The site on this DUF3168 domain-containing protein poses a mixed chemical problem. A greasy loop of phenylalanines, prolines and isoleucines lies beside strands where aromatic and charged side chains mingle, so a binder must cover nonpolar surface without stranding polar groups away from water.

The target: MNLEQMLETGLKIPGIKSFFPIIPPCFTWYLVSAGAGLLGNGEETELAEQYQVDIWCVIRDEAVRLTEQARKVIMSERFNMVPTISYGYDTNGKLWRGTIMFYHVKEDN

The starting design, an 83-residue minibinder: MIKFYVGTREVEGDLSKEEQKKRMEKLKKKAKKVEDNEYEIEYEDFEEFLKENGAEEALKWIDKYAKKYGVKKEDVPIYWNLP

Structure prediction before any mutation:
């Protein structure tokens, strides 16, 4: 799964990488954790990856629409679990944010 | 002068957290702190910083935003992540 490519294609907004300024509308993402399939040295049998996507907008309604669209894009891909979504206003950045959390299950072969 | 905000949301990328902090401290040394999370910097210094740190493409996005919303480049909201 290429999360950045999927979302850029589906949302038509840029993905912003670390140490690059956020200029809305855009999204950021990161791998929150790699799964419980890691049982020590060489014992991986399956991996589940947890991703967080933040969608940054000046306008609240745009954040909602883009976040709902991102949810659909994520759910259209195989092995993605149903995402959870939350919204907030980031007082530091003075931007609306839609946050998506989801698990992607990888097979160990 | 251009204003930027510093946030704490983690963002995927190629730089280690220590390298990101090091670069952020360099940026802050060129800037004037206005509030706890808000800084001002000369546009030319900001532009040079972006070029030095592999973020020059951001100048294109700043220009695009300014044209889309009819604002000056100095008035573009800029939010900078630091893990």
């Amino acid at each position: 799964m290429n999360l950045e490519q999927m979302l850029e294609t589906g949302l038509k907004i840029p993905g912003i990488k670390s140490f690059f300024p956020i200029i809305p509308p855009c999204f950021t993402w990161y791998l929150v954790s790699a799964g419980a399939g890691l049982l020590g040295n060489g014992e991986e049998t399956e991996l589940a990856e947890q991703y967080q996507v933040d969608i940054w907008c000046v306008i609240r309604d745009e954040a909602v629409r883009l976040t709902e669209q991102a949810r659909k894009v994520i759910m259209s891909e195989r092995f993605n679990m149903v995402p959870t979504i939350s919204y907030g206003y980031d007082t530091n950045g003075k931007l609306w944010r839609g946050t998506i959390m989801f698990y992607h299950v990888k097979e160990d072969n | 002068m251009i204003k930027f905000y510093v946030g704490t949301r983690e963002v995927e990328g190629d730089l280690s957290k220590e390298e990101q902090k090091k670069r952020m401290e360099k940026l802050k040394k060129k800037a004037k702190k206005v509030e706890d999370n808000e800084y001002e910097i000369e546009y030319e210094d900001f532009e040079e910083f972006l070029k030095e740190n592999g973020a020059e493409e951001a100048l294109k996005w700043i220009d695009k935003y300014a044209k889309k919303y009819g604002v000056k480049k100095e008035d573009v909201p800029i939010y900078w992540n630091l893990p």

Every structure and binding outcome here is predicted, not measured. Each candidate is built from the best design so far and compared with it.

## Candidate 1: W80F

Predicted affinity for the W80F variant goes up. In the binder's fourth strand, tryptophan rests against the target's F19 and P21. Phenylalanine keeps those contacts and adds target F20, perhaps because a smaller ring fits the loop more easily. The edit is kept.

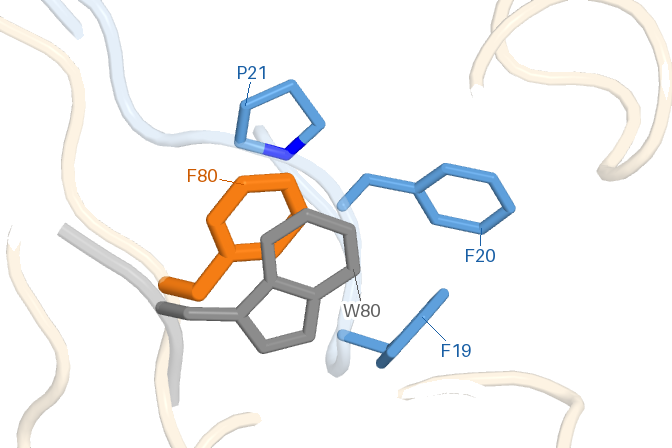
W80F beside target F19, F20 and P21, with the old side chain gray, the new one orange and target residues blue. Throughout, dashed lines are the polar contacts of just the one model drawn; the text counts only contacts that most of the models share.

## Candidate 2: R9Q, A55M, W61F

Introducing R9Q, A55M and W61F increases predicted affinity. The binder's loop residue R9 forms a salt bridge with target D54 but sits near the positive R97; neutral glutamine hydrogen-bonds to both. In the third helix, M55 reaches target F19 as well as F20, while F61 adds target F20 and I23 to its P14 contact. Less repulsion and fuller nonpolar coverage could each help. The edits carry forward together, with no individual credit.

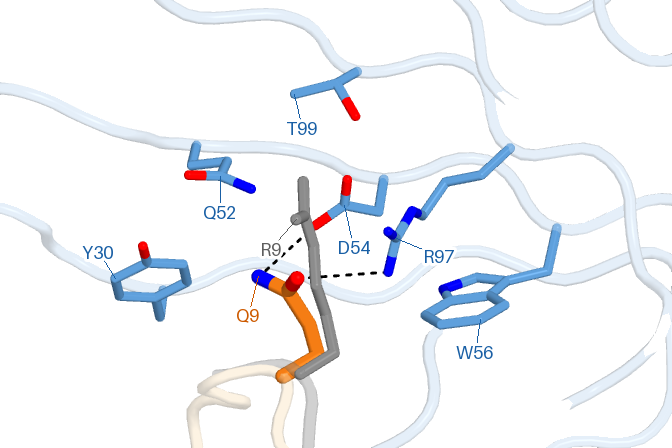
R9Q among target D54, W56, R97 and T99.

## Candidate 3: Q20F

With Q20F, predicted binding moves sharply downward. This first-helix position lies against target F19 as either glutamine or phenylalanine, and contacts even appear elsewhere, so the interface does not explain the drop.

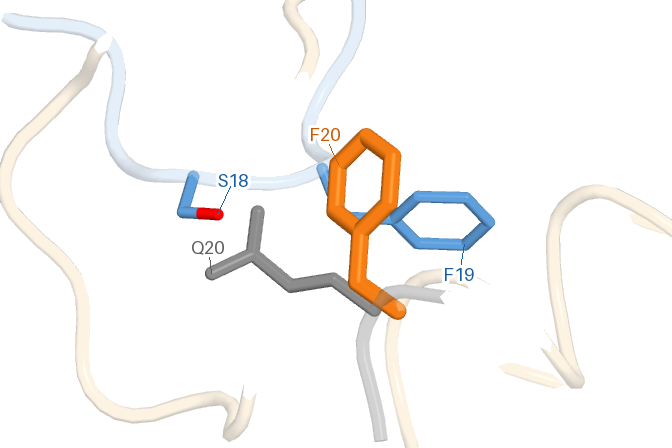
Q20F next to target S18 and F19.

## Candidate 4: E10Y, E12R, M55L

Predicted affinity for the E10Y, E12R and M55L variant goes down. In the binder's loop, position 10 loses its hold on target Y30. Binder E12 makes backbone-to-backbone hydrogen bonds with target S18 and W29 and also bonds to the L31 backbone, whereas arginine only grazes S18 and Y30. Leucine preserves the contacts at 55, making the loop the likelier cause.

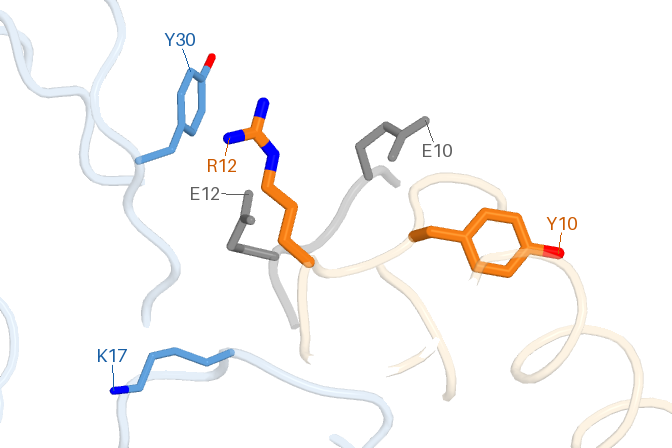
E12R and E10Y near target K17 and Y30, with the old binder laid onto the new pose.

## Candidate 5: Y65V

Introducing Y65V decreases the binder's modelled affinity. From the third helix, tyrosine spans the target's I23, P24 and V58. Valine reaches only I23 and seems too short for this patch.

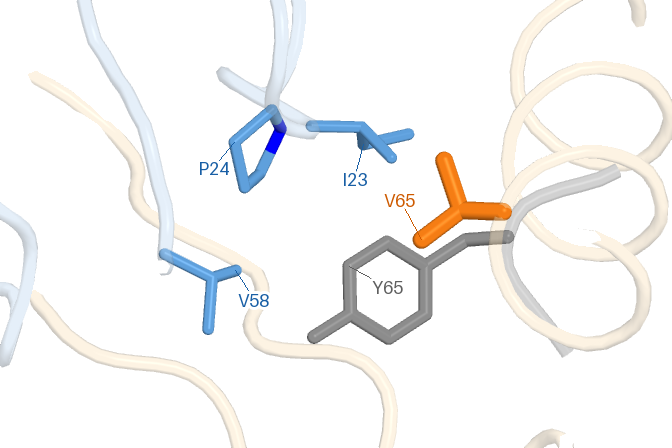
Y65V facing target I23, P24 and V58.

## Candidate 6: Q9M

For Q9M, predicted binding holds about level. Methionine trades glutamine's hydrogen bonds to target D54 and R97 for simple packing, and stays against W56. Those bonds appear replaceable, but the binder keeps Q9.

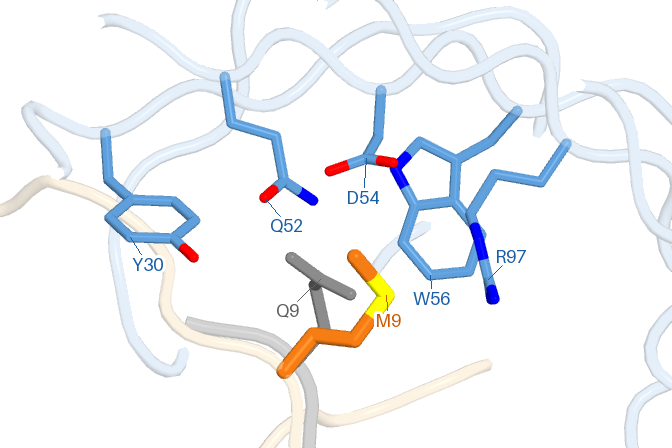
Q9M beside target D54, W56 and R97.

## Candidate 7: Y65W

Predicted affinity for the Y65W variant falls. Tryptophan still meets target I23 and V58, and hydrogen-bonds to the P24 backbone. However, the binder's F61, K68 and P77 lose touch with target I23, E62 and L95, respectively, suggesting that the larger ring unsettles its surroundings.

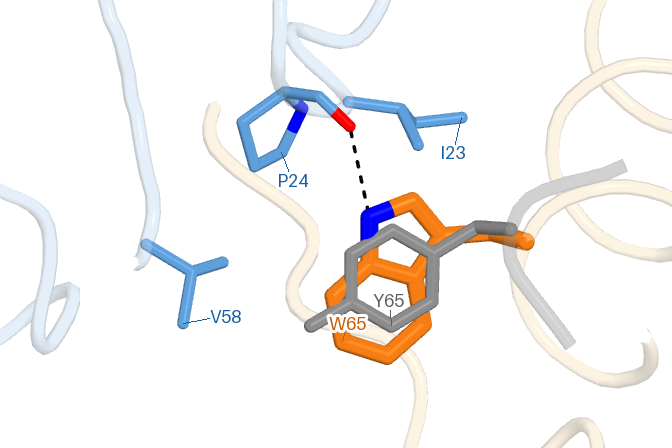
Y65W with target I23, P24 and V58.

## Candidate 8: Y65F

Introducing Y65F raises predicted affinity. Phenylalanine retains target P24 and V58, though not I23 in this model, while binder N37 and Y79 gain contacts with target N92. Given the valine and tryptophan results, this nonpolar patch seems to prefer a tyrosine-sized ring without the hydroxyl. F65 joins the best design so far.

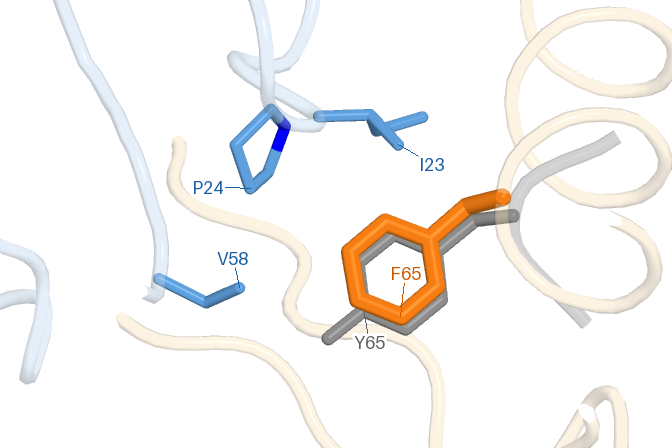
Y65F alongside target I23, P24 and V58.

## Candidate 9: E12R, G13V, Y69M

With E12R, G13V and Y69M, predicted binding drops steeply, and no reliable bound arrangement emerges. Beforehand, binder E12 bonds to the target's backbone, G13 skims target K17 and S18, and Y69, in the third helix, touches target V58 and hydrogen-bonds to E62. E12R has already accompanied a decline, but losing a flexible glycine or the tyrosine could matter too.

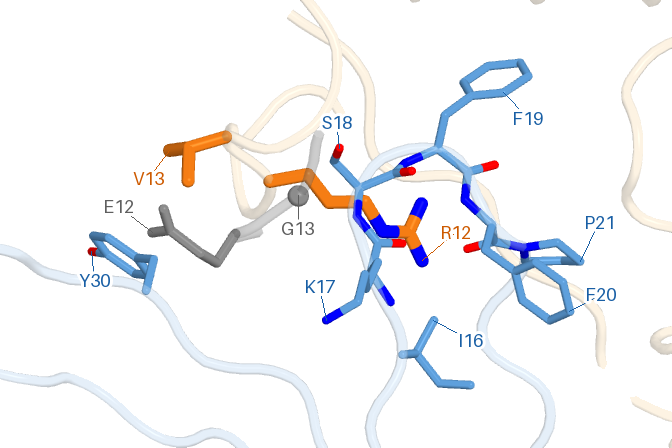
E12R and G13V near target K17, S18 and Y30, with the variant laid onto the earlier pose.

## Candidate 10: M55L, K68E, F80L

Predicted affinity for the M55L, K68E and F80L variant plunges, and its placement on the target is uncertain. Binder M55 and F80 ordinarily cover the target's F19 to P21 stretch, while K68, in the third helix, pairs with target E62. Poorer coverage and a repulsive charge are plausible causes that cannot be separated here.

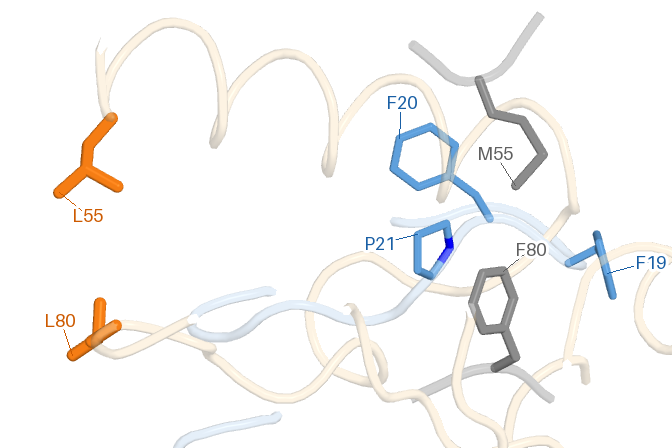
M55L and F80L at target F19, F20 and P21, with the variant superimposed on the earlier pose.

## Candidate 11: Q9K, E10L, E12Q

Introducing Q9K, E10L and E12Q leaves predicted affinity roughly unchanged. Lysine stays against target W56 but gives up hydrogen bonds and brings positive charge near R97. Leucine maintains the contact with target Y30. Glutamine at 12 preserves the bonds to the target's S18, W29 and L31 backbone, which suggests that geometry matters more there than charge. None is adopted.

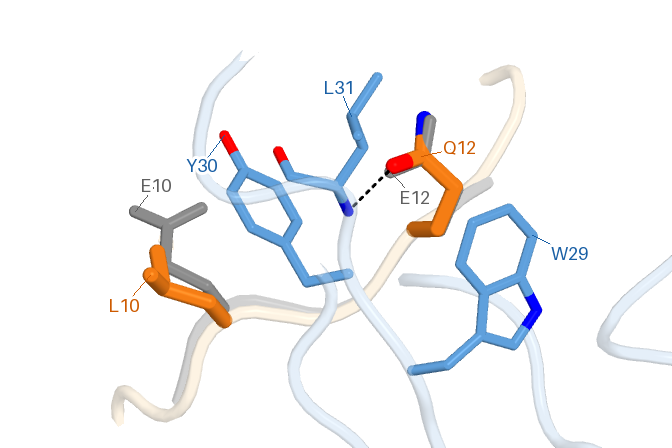
E12Q and E10L along target W29, Y30 and L31.

## Candidate 12: Y5F, E12S, F49R

For Y5F, E12S and F49R, predicted binding heads far downward, leaving no trustworthy complex to inspect. In the parent, first-strand Y5 lies along target N92 to K94, E12 fastens the binder's loop, and second-helix F49 meets target F19. Arginine may suit that greasy spot poorly, though any of the edits could contribute.

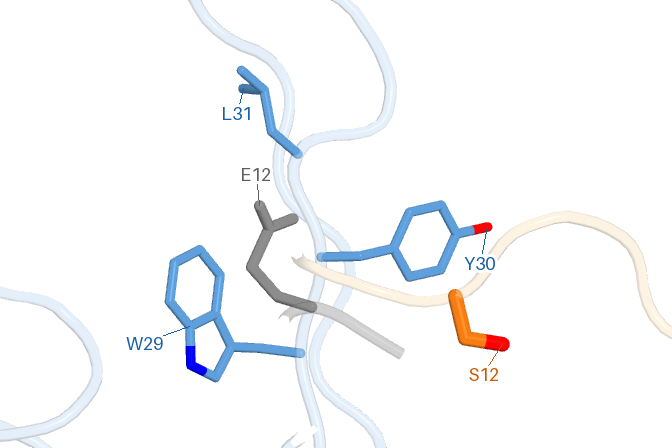
E12S near target W29, Y30 and L31, with the variant placed in the earlier pose.

## Candidate 13: L15H

Predicted affinity for the L15H variant falls sharply. This loop leucine only brushes target S18 and F19. Histidine makes no lasting contact, and binder Q9 slips off target W56. Such small changes hardly explain the loss; leucine may help shape the binder's own loop.

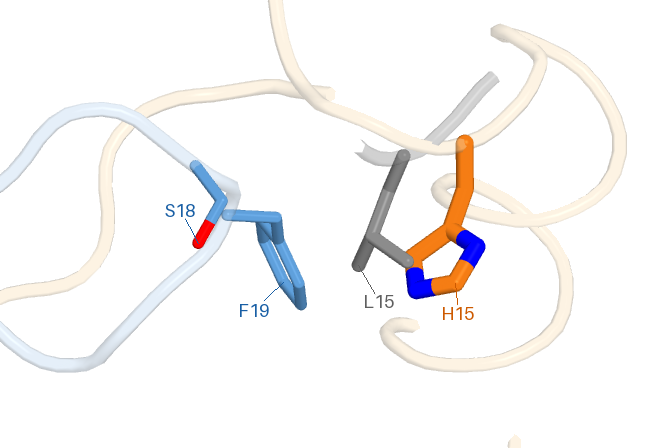
L15H beside target S18 and F19.

## Candidate 14: E10G

Introducing E10G lowers computed affinity. Glutamate leans on target Y30, which glycine scarcely reaches. Removing the side chain probably costs packing and may loosen the loop.

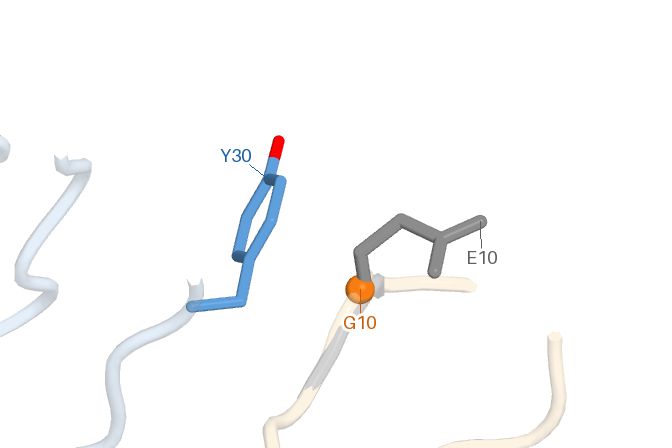
E10G next to target Y30.

## Candidate 15: Q9M, F49Q, F65V

With Q9M, F49Q and F65V, predicted binding turns strongly downward. Methionine again replaces hydrogen bonds with packing, position 49 lets go of target F19, and valine touches target I23 instead of P24 and V58. Since Q9M alone was neutral earlier, suspicion falls on the lost rings.

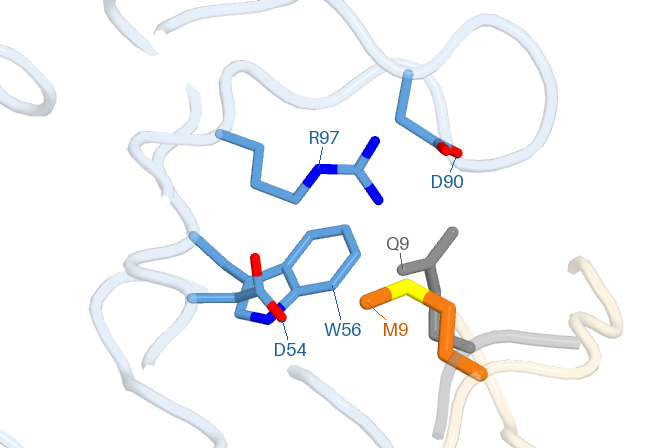
Q9M among target D54, W56, D90 and R97.

## Candidate 16: K68I

Predicted affinity for the K68I variant stays about the same. The salt bridge to target E62 disappears without a replacement, so it seems to contribute little, as is common for ion pairs exposed to water. The binder retains K68.

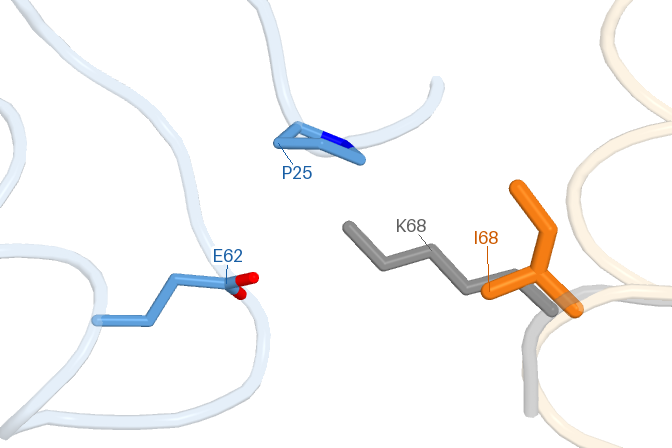
K68I near target P25 and E62.

## Candidate 17: Q9R, D45I, M55A

Introducing Q9R, D45I and M55A greatly decreases predicted affinity. Arginine restores both the salt bridge to target D54 and the awkward proximity to R97. Alanine keeps target F20 but loses F19. Position 45, in the second helix, has no steady contact either way, though it could affect the fold. The result fits the earlier gain with Q9 and M55 without isolating either.

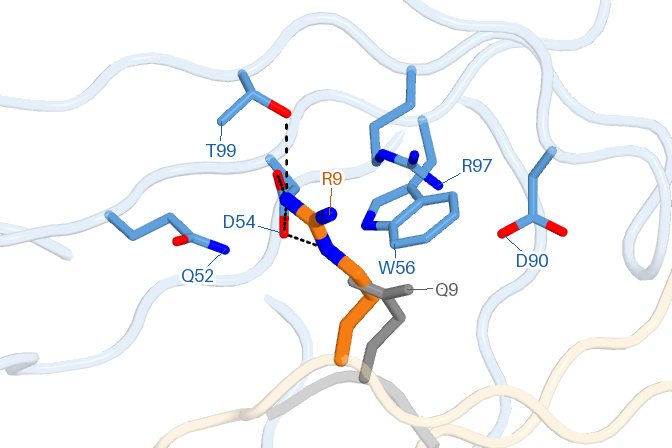
Q9R facing target D54, W56, R97 and T99.

## Candidate 18: N81L

For N81L, predicted binding moves strongly upward. The fourth-strand asparagine hardly reaches target F19 and I22, whereas leucine settles against I22 and W56. Binder Q9 meanwhile leaves W56 and hydrogen-bonds to target D54. A hydrocarbon side chain probably suits this nonpolar surface better than an amide that needs polar partners. The edit is kept.

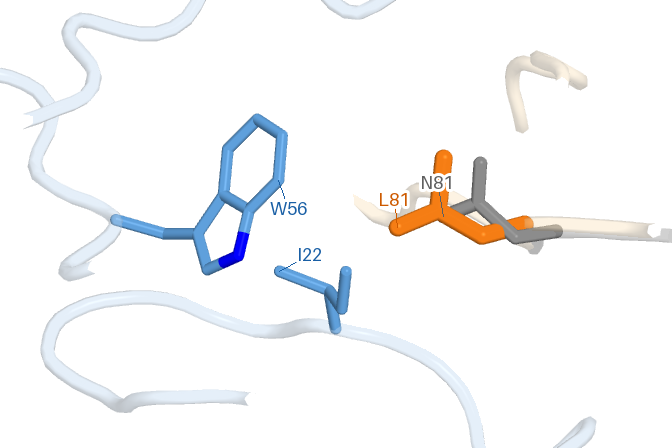
N81L with target I22 and W56.

## Candidate 19: Y5H

Predicted affinity for the Y5H variant is essentially unchanged. Histidine shifts the contact from target G93 and K94 to N92 and G93. Binder E38 gains a salt bridge to target K94, while P77 loses target L95, an apparently even trade. Y5 stays.

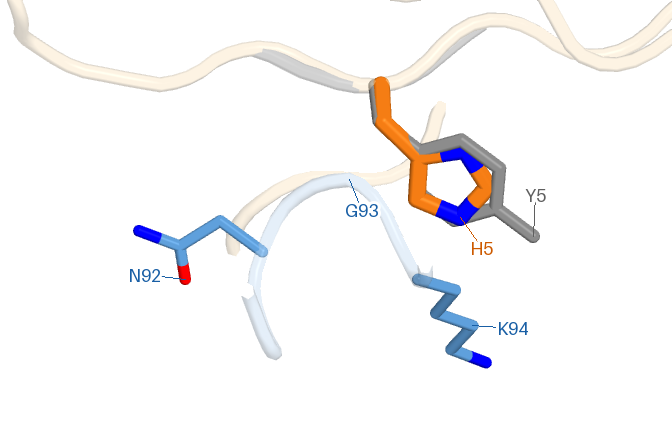
Y5H along target N92, G93 and K94.

## What this target wants

The best design overall is candidate 18, which carries R9Q, A55M, W61F, Y65F, W80F and N81L. It is predicted to bind far better than the start, with a confidently modelled interface.

Its sequence: MIKFYVGTQEVEGDLSKEEQKKRMEKLKKKAKKVEDNEYEIEYEDFEEFLKENGMEEALKFIDKFAKKYGVKKEDVPIYFLLP

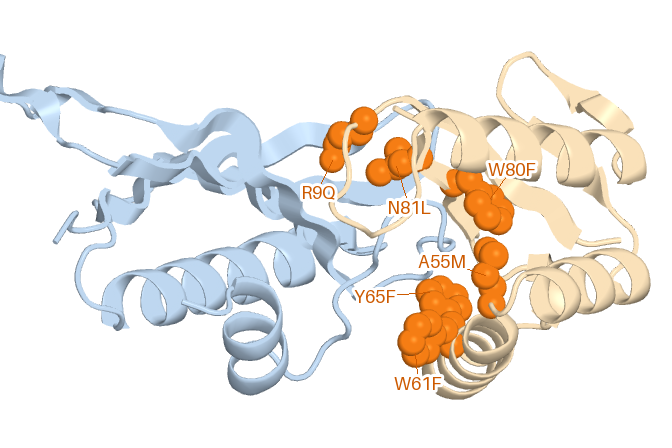
The final complex, with the target pale blue, the binder pale orange and side chains that differ from the start as orange spheres.

The predictions favor well-fitted nonpolar coverage of the target's F19 to P24 loop and nearby W56 and V58, supplied by binder F49, M55, F61, F65, F80 and L81. Single edits give the clearest support to leucine at 81 and phenylalanine at 65 and 80, where tryptophan does less well. Binder Y79, never varied, adds a backbone hydrogen bond to target I22.

Along the target's strands, the models favor a binder loop that keeps its backbone bonds through position 12, with glutamate or glutamine, and a side chain at 10, such as glutamate or leucine, resting on target Y30. Binder position 9 accepts glutamine or methionine, position 5 accepts tyrosine or histidine, and the salt bridge from 68 looks optional.

The predictions argue against binder glycine at 10, histidine at 15, phenylalanine at 20 and valine at 65. Arginine at 12 and polar residues at 49 also look risky, although they appear only alongside other edits.